# Nanobody mutations at a tryptophan-bearing site on a zinc-ribbon protein

A tryptophan on a strand near the N terminus marked the site addressed on the target, a zinc-ribbon domain-containing protein from Sphingomonadaceae. Neighbouring strands, loops and helices completed the surface offered to the binder, a 117-residue nanobody.

Target sequence: MQWSDKGFMLPTCIFEAATLHYSIEAVCACRHSARFETKTLWWHFHRRSWDDRLGPAQQRFWCRVCRSKLKRKIRPAKLGLVRWAQGDFELAWPDERTWKEAVRRVR

Starting nanobody sequence: QLQLVESGGGLVQAGGSLRLSCTASGSTFVMGWFRQGPGKEREFVASIITEYGLRYYVDSVKGRFTISRDNAKNTLYLQMNSLKSEDTAVYYCAANTRPGEIRPSHWGKGTRVTVSS

The two are predicted to dock like this:
């Protein structure tokens, strides 16, 4: 977690974004975007043992529009933090025990 | 309307300790401390995420300052140890009341801490 001189809270990974109830927006160069609820997104990464830092995490995304039109996986241009929103995809929720244990392990 | 009321500021000698308190009149999402020294811009000191108790500090206070919260009293604390003259500032309690806000939405009036050599 990083604070800027202007008082911003800047999560550095999906887990931190979830604890602050941000959502993630993946934006493609083709201008298509999708939003991901971050607790469900965290669980998607966690159960696969994927690195959830925002840099490495970007490599796990692709634009569905580009996949459909160009028949190749195109990574988004960026992952952005946005206010909480229900994600555009149905991802599984962690059970509350799993989530509480993950929070406990960092403090 | 959320109100934040700080207390516990004062004059203390270098190497000494002081505990600041901040009582919130309602629910908070993130609470924290900022400070403004003479001729300086306000800077972040420490924060706590109310739901999870996750704590964060600026590097210059790590190991010396401890943020904590008493949920029953709805009160935020800042324990300041090994105080230095550069810690002289007005300390502000700040809070967000909604998830996903990146800036504090509510501020206290501040409490003055003076560290003498």
């Amino acid at each position: 977690m990083q604070w800027s001189d202007k008082g911003f809270m800047l999560p550095t990974c999906i887990f931190e974004a979830a604890t602050l109830h941000y959502s993630i927006e993946a934006v493609c160069a083709c201008r298509h975007s999708a939003r991901f609820e971050t607790k469900t997104l965290w669980w998607h990464f966690h159960r696969r043992s994927w690195d959830d830092r925002l840099g490495p995490a970007q490599q796990r995304f692709w634009c569905r529009v580009c996949r459909s039109k160009l028949k190749r996986k195109i990574r988004p241009a960026k992952l952005g933090l946005v206010r909480w929103a229900q994600g555009d995809f149905e991802l599984a929720w962690p059970d509350e025990r799993t989530w509480k244990e993950a929070v406990r392990r960092v403090r | 309307q959320l109100q934040l009321v700080e207390s516990g500021g004062g004059l203390v000698q270098a190497g000494g300790s002081l505990r600041l308190s901040c009582t919130a009149s309602g629910s908070t999402f993130v609470m924290g401390w900022f400070r403004q020294g003479p001729g300086k811009e306000r800077e972040f000191v420490a924060s706590i995420i109310t739901e999870y108790g996750l704590r964060y500090y600026v590097d210059s206070v790590k190991g010396r300052f401890t943020i904590s919260r008493d949920n029953a009293k709805n009160t935020l604390y800042l324990q300041m140890n090994s105080l230095k003259s550069e810690d002289t500032a007005v300390y502000y309690c700040a809070a967000n009341t909604r998830p996903g806000e990146i800036r504090p939405s509510h501020w206290g009036k501040g409490t003055r801490v003076t560290v003498s050599s």

Every structure and effect on binding came from computation, not experiment. In each round, a script mutated the baseline, meaning the best design so far. Numbering is sequential along each chain rather than by an antibody scheme, and residues belong to the binder unless identified as the target's.

## 1. Y52->F + R55->N + E101->L + I102->V

Y52 lay against target T19, W99 and V103 and hydrogen-bonded to that tryptophan. I102 contacted target F8 and Y22, E101 grazed target Y22, and R55 had no steady partner. This variant was predicted to bind far less tightly than the starting design. It could not be placed reliably on the target. Removal of the tyrosine hydroxyl may have contributed, but the four mutations were not separated.

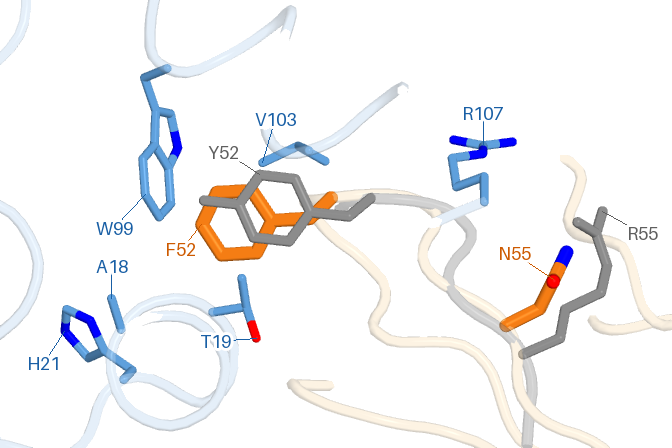
Y52->F and R55->N near target T19, W99, V103 and R107, with old side chains in gray, new ones in orange and target residues in blue. Only one of the repeated predictions is pictured each time, with dashes for its possible hydrogen bonds; some don't hold up in repeat predictions, and the text doesn't count them.

## 2. F29->Y

F29 rested on target L20 and H21. Benchmarked against the baseline, the variant ranked about equally for predicted binding and was not adopted. Tyrosine kept only the contact with target H21, suggesting that either aromatic ring could serve here.

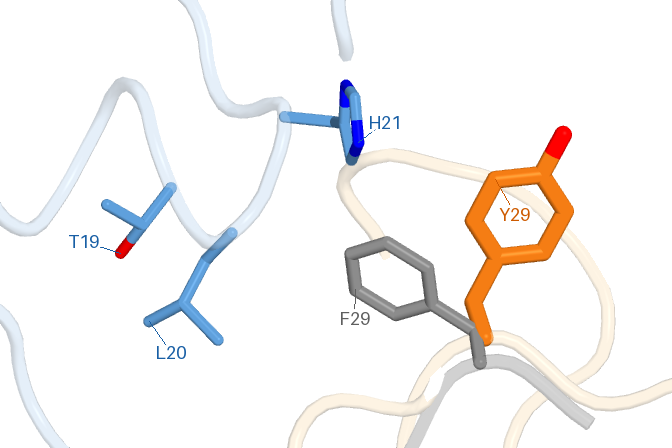
F29->Y beside target T19, L20 and H21.

## 3. P104->L

P104 made only glancing contact with target G7. Once the mutation was made, the modeled interaction was strengthened, and the variant became the baseline. L104 packed against target W3 and M9 and formed a backbone-to-backbone hydrogen bond with target G7, while R42 gained a bond to the backbone of target D5. Leucine offers both a longer nonpolar side chain and the amide hydrogen that proline lacks, and either could have helped.

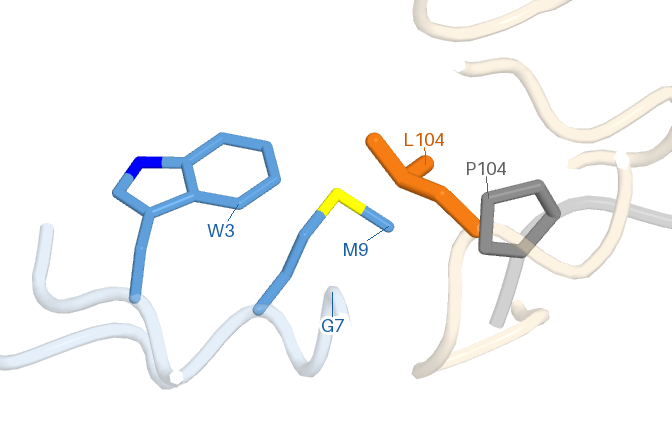
P104->L beside target W3, G7 and M9.

## 4. S47->G

S47 sat against target W3. The variant performed better than the baseline in predicted binding and was carried forward. G47 only brushed the tryptophan, but V30 now packed against it, and F34 and F44 gained contacts with target D5. Removing the side chain probably let the target's N-terminal segment settle against the surrounding binder surface.

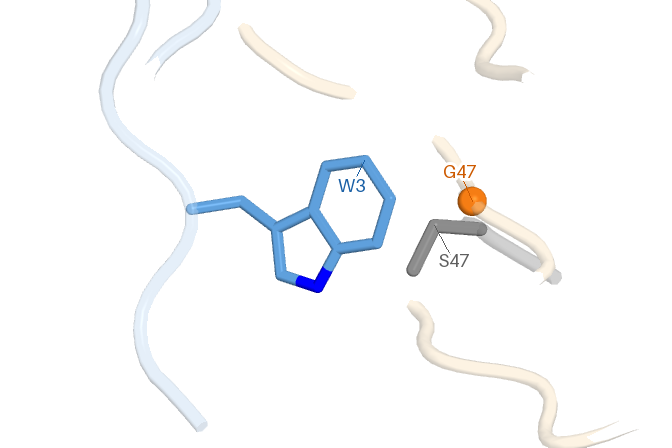
S47->G beside target W3.

## 5. M31->R

M31 scarcely reached target W3. When the mutation was modeled, the complex was destabilized. R31 lay against target W3 and M9, but V30 lost both of those partners and F29 lost target H21. Arginine appeared to displace better-fitting contacts.

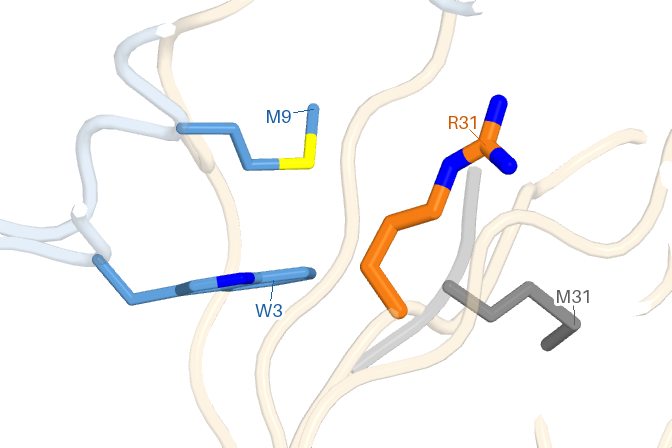
M31->R beside target W3 and M9.

## 6. M31->H + G47->I + G53->Y + R103->F

M31 and G47 grazed target W3, G53 grazed target R107, and R103 lay on target F8. Taken together, the mutations were expected to loosen binding. I47 reached target M9, H31 and F103 had no steady partners, and Y53 remained peripheral. The contacts gained in round 4 disappeared, which made refilling position 47 a plausible but unisolated cause.

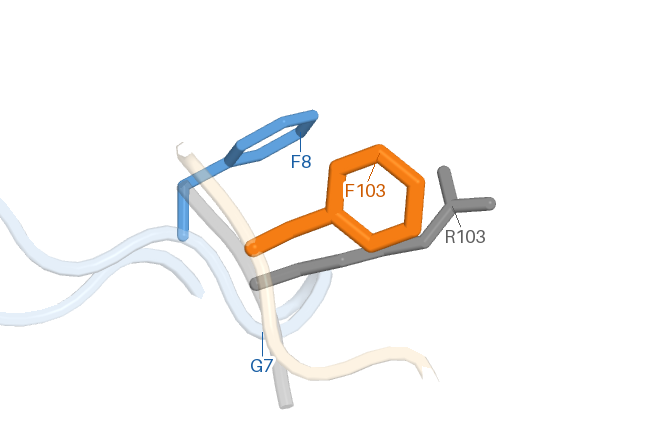
R103->F beside target G7 and F8.

## 7. E51->T + Y52->L + Y56->M + R103->L

E51 hydrogen-bonded to target H21, and Y52 to target W99. Y56 contacted target M1 and W3, and R103 target F8. Compared with the baseline, the variant ranked lower for predicted binding. M56 and L103 kept their predecessors' partners, whereas T51 lost target H21 and L52 lost both packing and hydrogen bonding with target W99. The losses at 51 and 52 offered the likeliest explanation, although neither was tested alone.

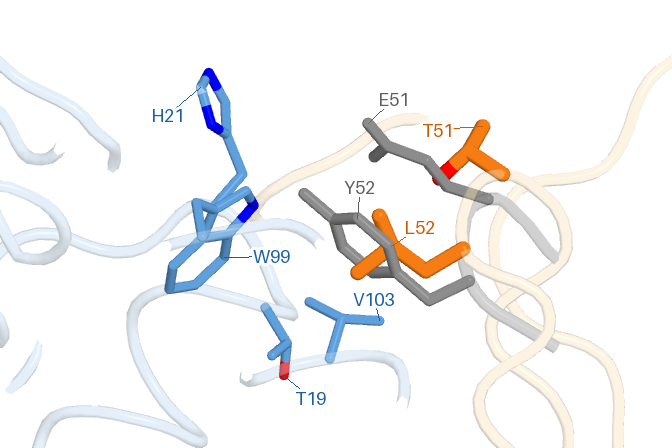
Y52->L and E51->T near target T19, H21, W99 and V103.

## 8. N96->M + R98->E + G100->R + I102->R

N96 skimmed target M9, R98 had no steady partner, and the G100 backbone bonded to that of target L20. I102 packed against target F8 and Y22 and made backbone hydrogen bonds with target M9 and Y22. With these mutations made, the computed interaction was strengthened, and all four entered the baseline.

M96 packed against target M9, E98 made no steady contact, and R100 just reached target R83. R102 lay along target Y22 and R83, despite sharing the latter's positive charge. Methionine packing may have helped offset the lost hydrogen bonds, but the contacts did not fully explain the gain.

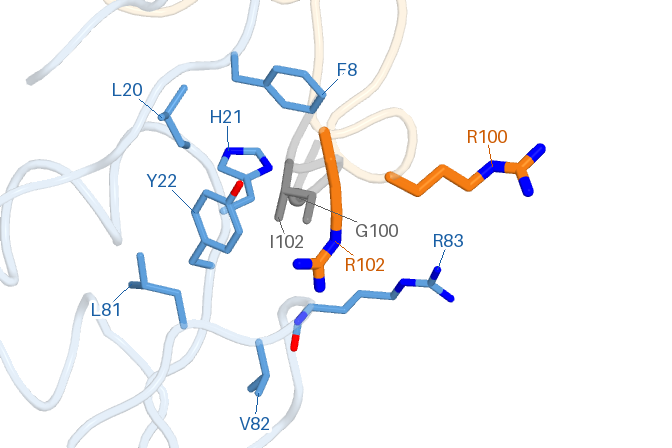
I102->R and G100->R near target F8, L20, Y22 and R83.

## 9. R102->P

R102 rested against target Y22 and R83. In the predictions, the variant performed worse against the target than the baseline. P102 kept target Y22 and made a backbone hydrogen bond with target M9, but no longer reached target R83. The long side chain's packing may have outweighed its charge repulsion, or proline may have constrained the loop unfavorably.

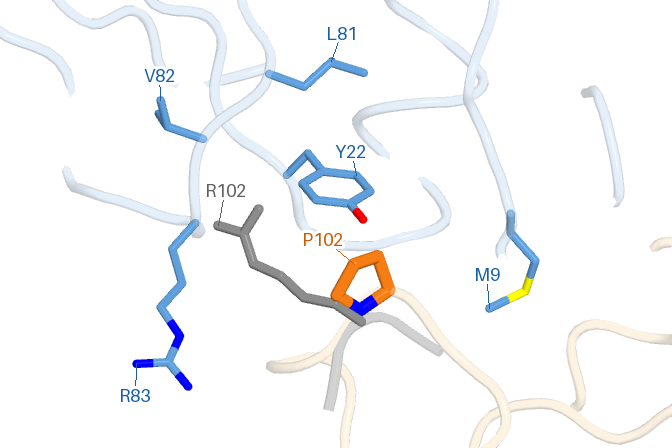
R102->P near target M9, Y22 and R83.

## 10. G47->R

G47 lay at the edge of contact with target W3. The modeled complex was greatly destabilized by the mutation. R47 reached target M9 and F34 met target W3, but V30 lost that tryptophan and F34 lost target D5 and G7. The bulky side chain probably disrupted the close fit that glycine allowed.

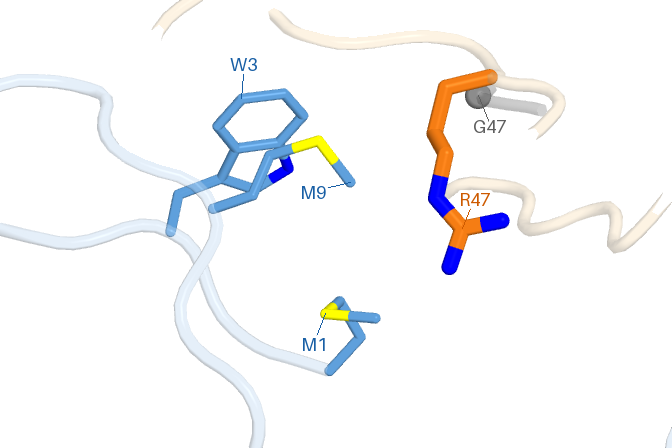
G47->R near target M1, W3 and M9.

## 11. V30->R + G47->S + R102->P + R103->E

V30 packed against target W3 and M9, and G47 grazed target W3. R102 contacted target Y22 and R83, and R103 target F8. As a set, the mutations were predicted to make binding far weaker. No dependable binding geometry emerged. S47 and P102 had each been inferior in single comparisons, and a charge at the nonpolar V30 contact may have added to the cost.

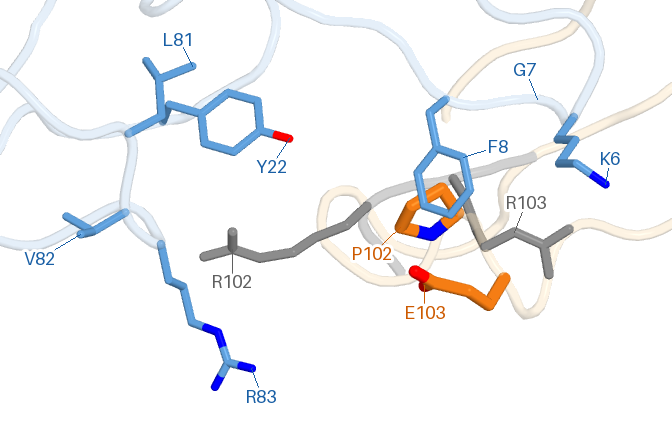
R102->P and R103->E near target F8, Y22 and R83, with the variant superimposed on the earlier design's pose.

## 12. M96->S

M96 lay against target M9. Set against the baseline, the variant ranked lower for computed binding. S96 had no steady target contact, and backbone hydrogen bonds gained at R100 and R102 apparently did not compensate. This supported a role for methionine packing in the round 8 gain.

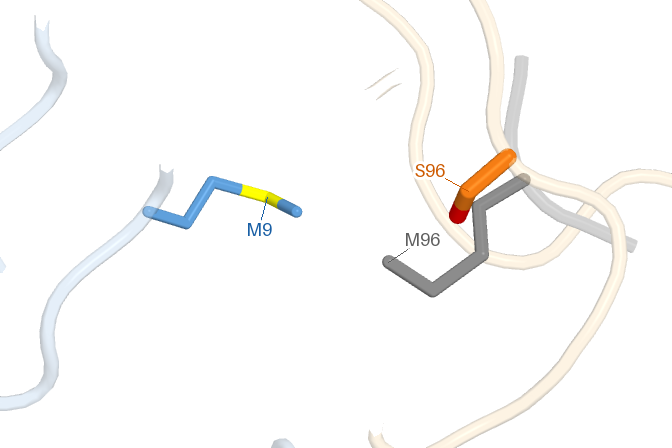
M96->S beside target M9.

## 13. L104->H

L104 contacted target W3, G7 and M9 and bonded to the backbone of that glycine. Once histidine was introduced, the predicted interaction was severely undermined. H104 merely brushed target F8, M96 lost target M9, and F34 and F44 lost target D5. Histidine also has a backbone amide hydrogen, so leucine's nonpolar side chain probably helped hold this region in place.

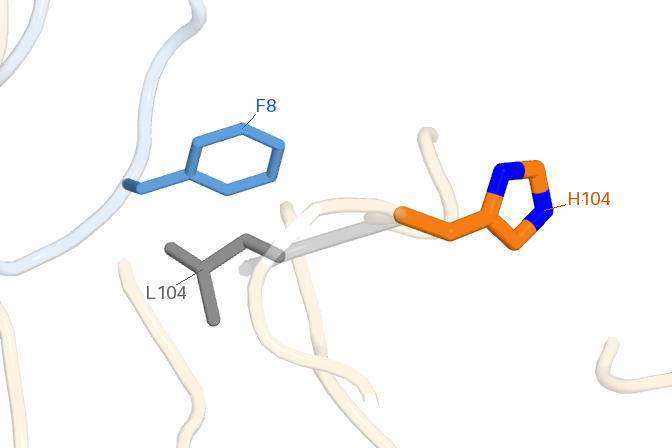
L104->H beside target F8, with the old binder superimposed on the new pose.

## 14. R103->H

R103 leaned on target F8. The variant performed on par with the baseline in predicted binding, and arginine was retained. H103 kept the same partner, although M96 lost target M9. The contact with target F8 seemed not to require a full positive charge.

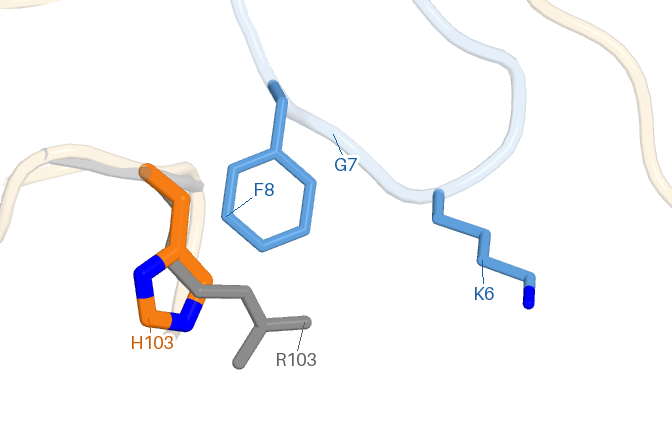
R103->H near target K6, G7 and F8.

## 15. F29->K

F29 covered target L20 and H21. When lysine was modeled here, the complex was destabilized. K29 found no steady partner, and P99 shifted from target H21 to target Y22. Together with the tolerated tyrosine, this suggested that the patch suited a flat ring better than a flexible, charged chain.

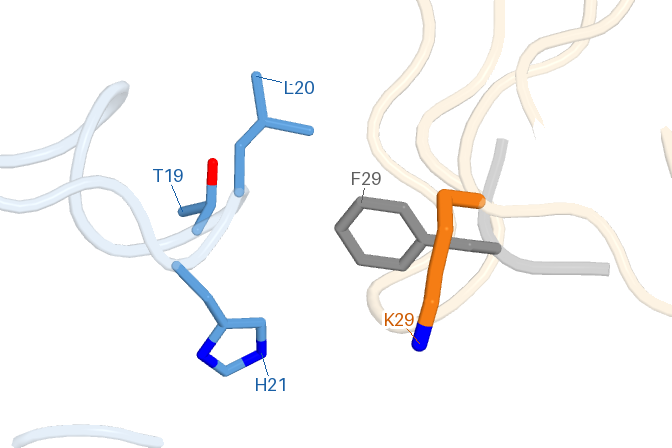
F29->K beside target T19, L20 and H21.

## 16. V30->I + G47->S + E51->K + R102->P

V30 contacted target W3 and M9, G47 skimmed target W3, E51 bonded to target H21, and R102 lay along target Y22 and R83. The combined variant was expected to bind far less tightly than the baseline. S47 met target W3 while I30 lost it, K51 made no steady contact, and P102 kept only target Y22. Several losses probably accumulated, but their shares were unresolved.

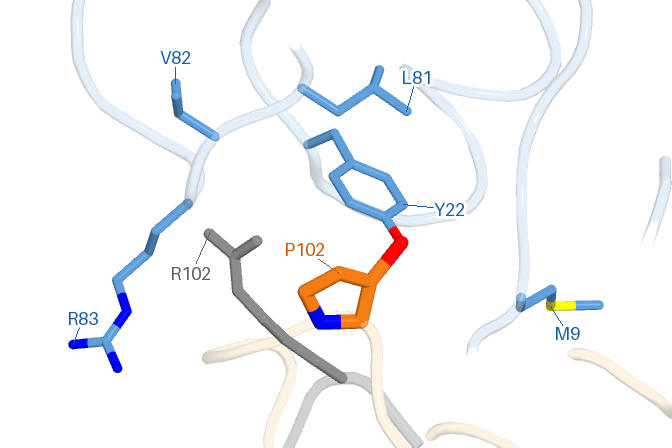
R102->P near target M9, Y22 and R83.

## 17. G53->D + Y56->M + R102->K + L104->F

G53 grazed target R107, and Y56 contacted target M1 and W3. R102 met target Y22 and R83, and L104 target W3, G7 and M9. Relative to the baseline, the variant ranked far lower for predicted binding. Target M9 now touched M56 instead of residue 104, K102 lost target R83, and D53 stayed peripheral. F104 kept the backbone bond to target G7, but F44 lost its bond to target D5. These modest shifts did not clearly explain so large a drop.

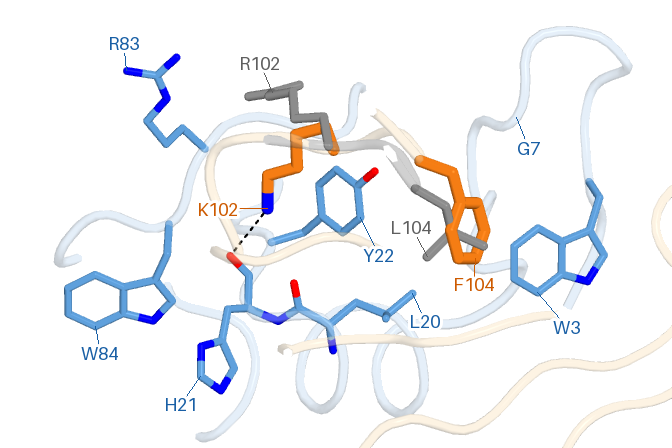
R102->K and L104->F near target W3, G7, Y22 and R83.

## 18. I49->R

I49 packed against target L20. With arginine in its place, the computed interaction was greatly weakened. The binder had no reliable placement, so new contacts could not be assigned. A long, charged side chain was presumably a poor match for this nonpolar spot.

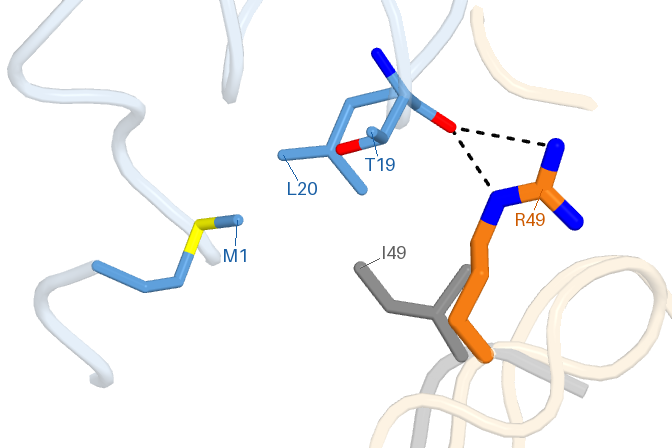
I49->R near target M1, T19 and L20.

## 19. G47->E

G47 made marginal contact with target W3. Against the target, the variant was predicted to perform far worse than the baseline. E47 contacted target W3 and M9, but V30 again lost target W3, and F34 lost target D5 and G7. Since opposite charges caused the same losses, bulk was the likelier problem.

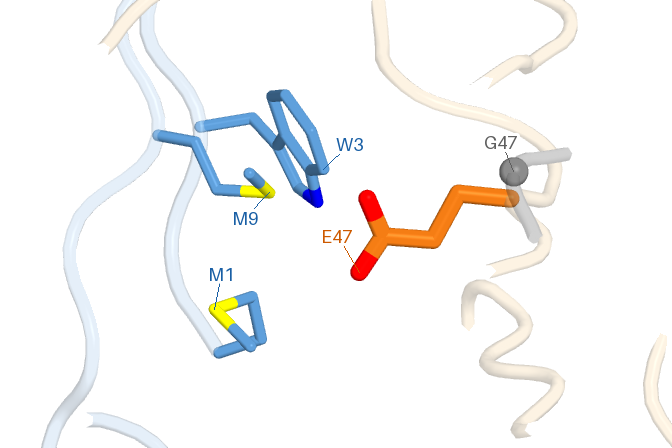
G47->E near target M1, W3 and M9.

## The resulting design and the target's preferences

The best design was the baseline established in round 8, carrying S47->G + N96->M + R98->E + G100->R + I102->R + P104->L. It ranked far above the start for predicted binding, and its interface was modeled with confidence.

Final nanobody sequence: QLQLVESGGGLVQAGGSLRLSCTASGSTFVMGWFRQGPGKEREFVAGIITEYGLRYYVDSVKGRFTISRDNAKNTLYLQMNSLKSEDTAVYYCAAMTEPRERRLSHWGKGTRVTVSS

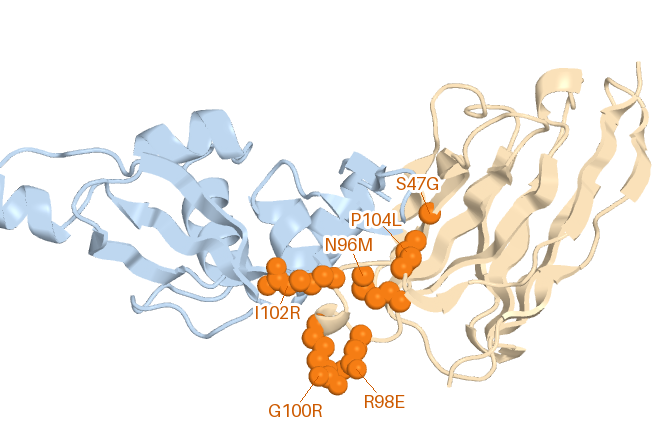
The whole final complex, with the target in pale blue, the binder in pale orange and side chains that differ from the start as orange spheres.

The predictions favored close nonpolar packing around target W3 and M9, supplied by L104, M96 and V30, with L104 also bonding to the backbone of target G7. Glycine was preferred at 47, apparently because it left room for V30, F34 and F44 to engage the target's N-terminal segment.

Around target L20 and H21, they favored an aromatic ring at 29 and isoleucine over arginine at 49. The best design also kept hydrogen bonds from E51 to target H21 and from Y52 to target W99, although these positions were changed only in combinations. Arginine was preferred to proline at 102 despite nearby target R83, and either arginine or histidine served at 103 against target F8.

The predictions argued against bulk at 47, lysine at 29, arginine at 31 or 49, and histidine at 104. Around target W3 in particular, they disfavored side chains that gained contacts of their own at the expense of their neighbours' fit.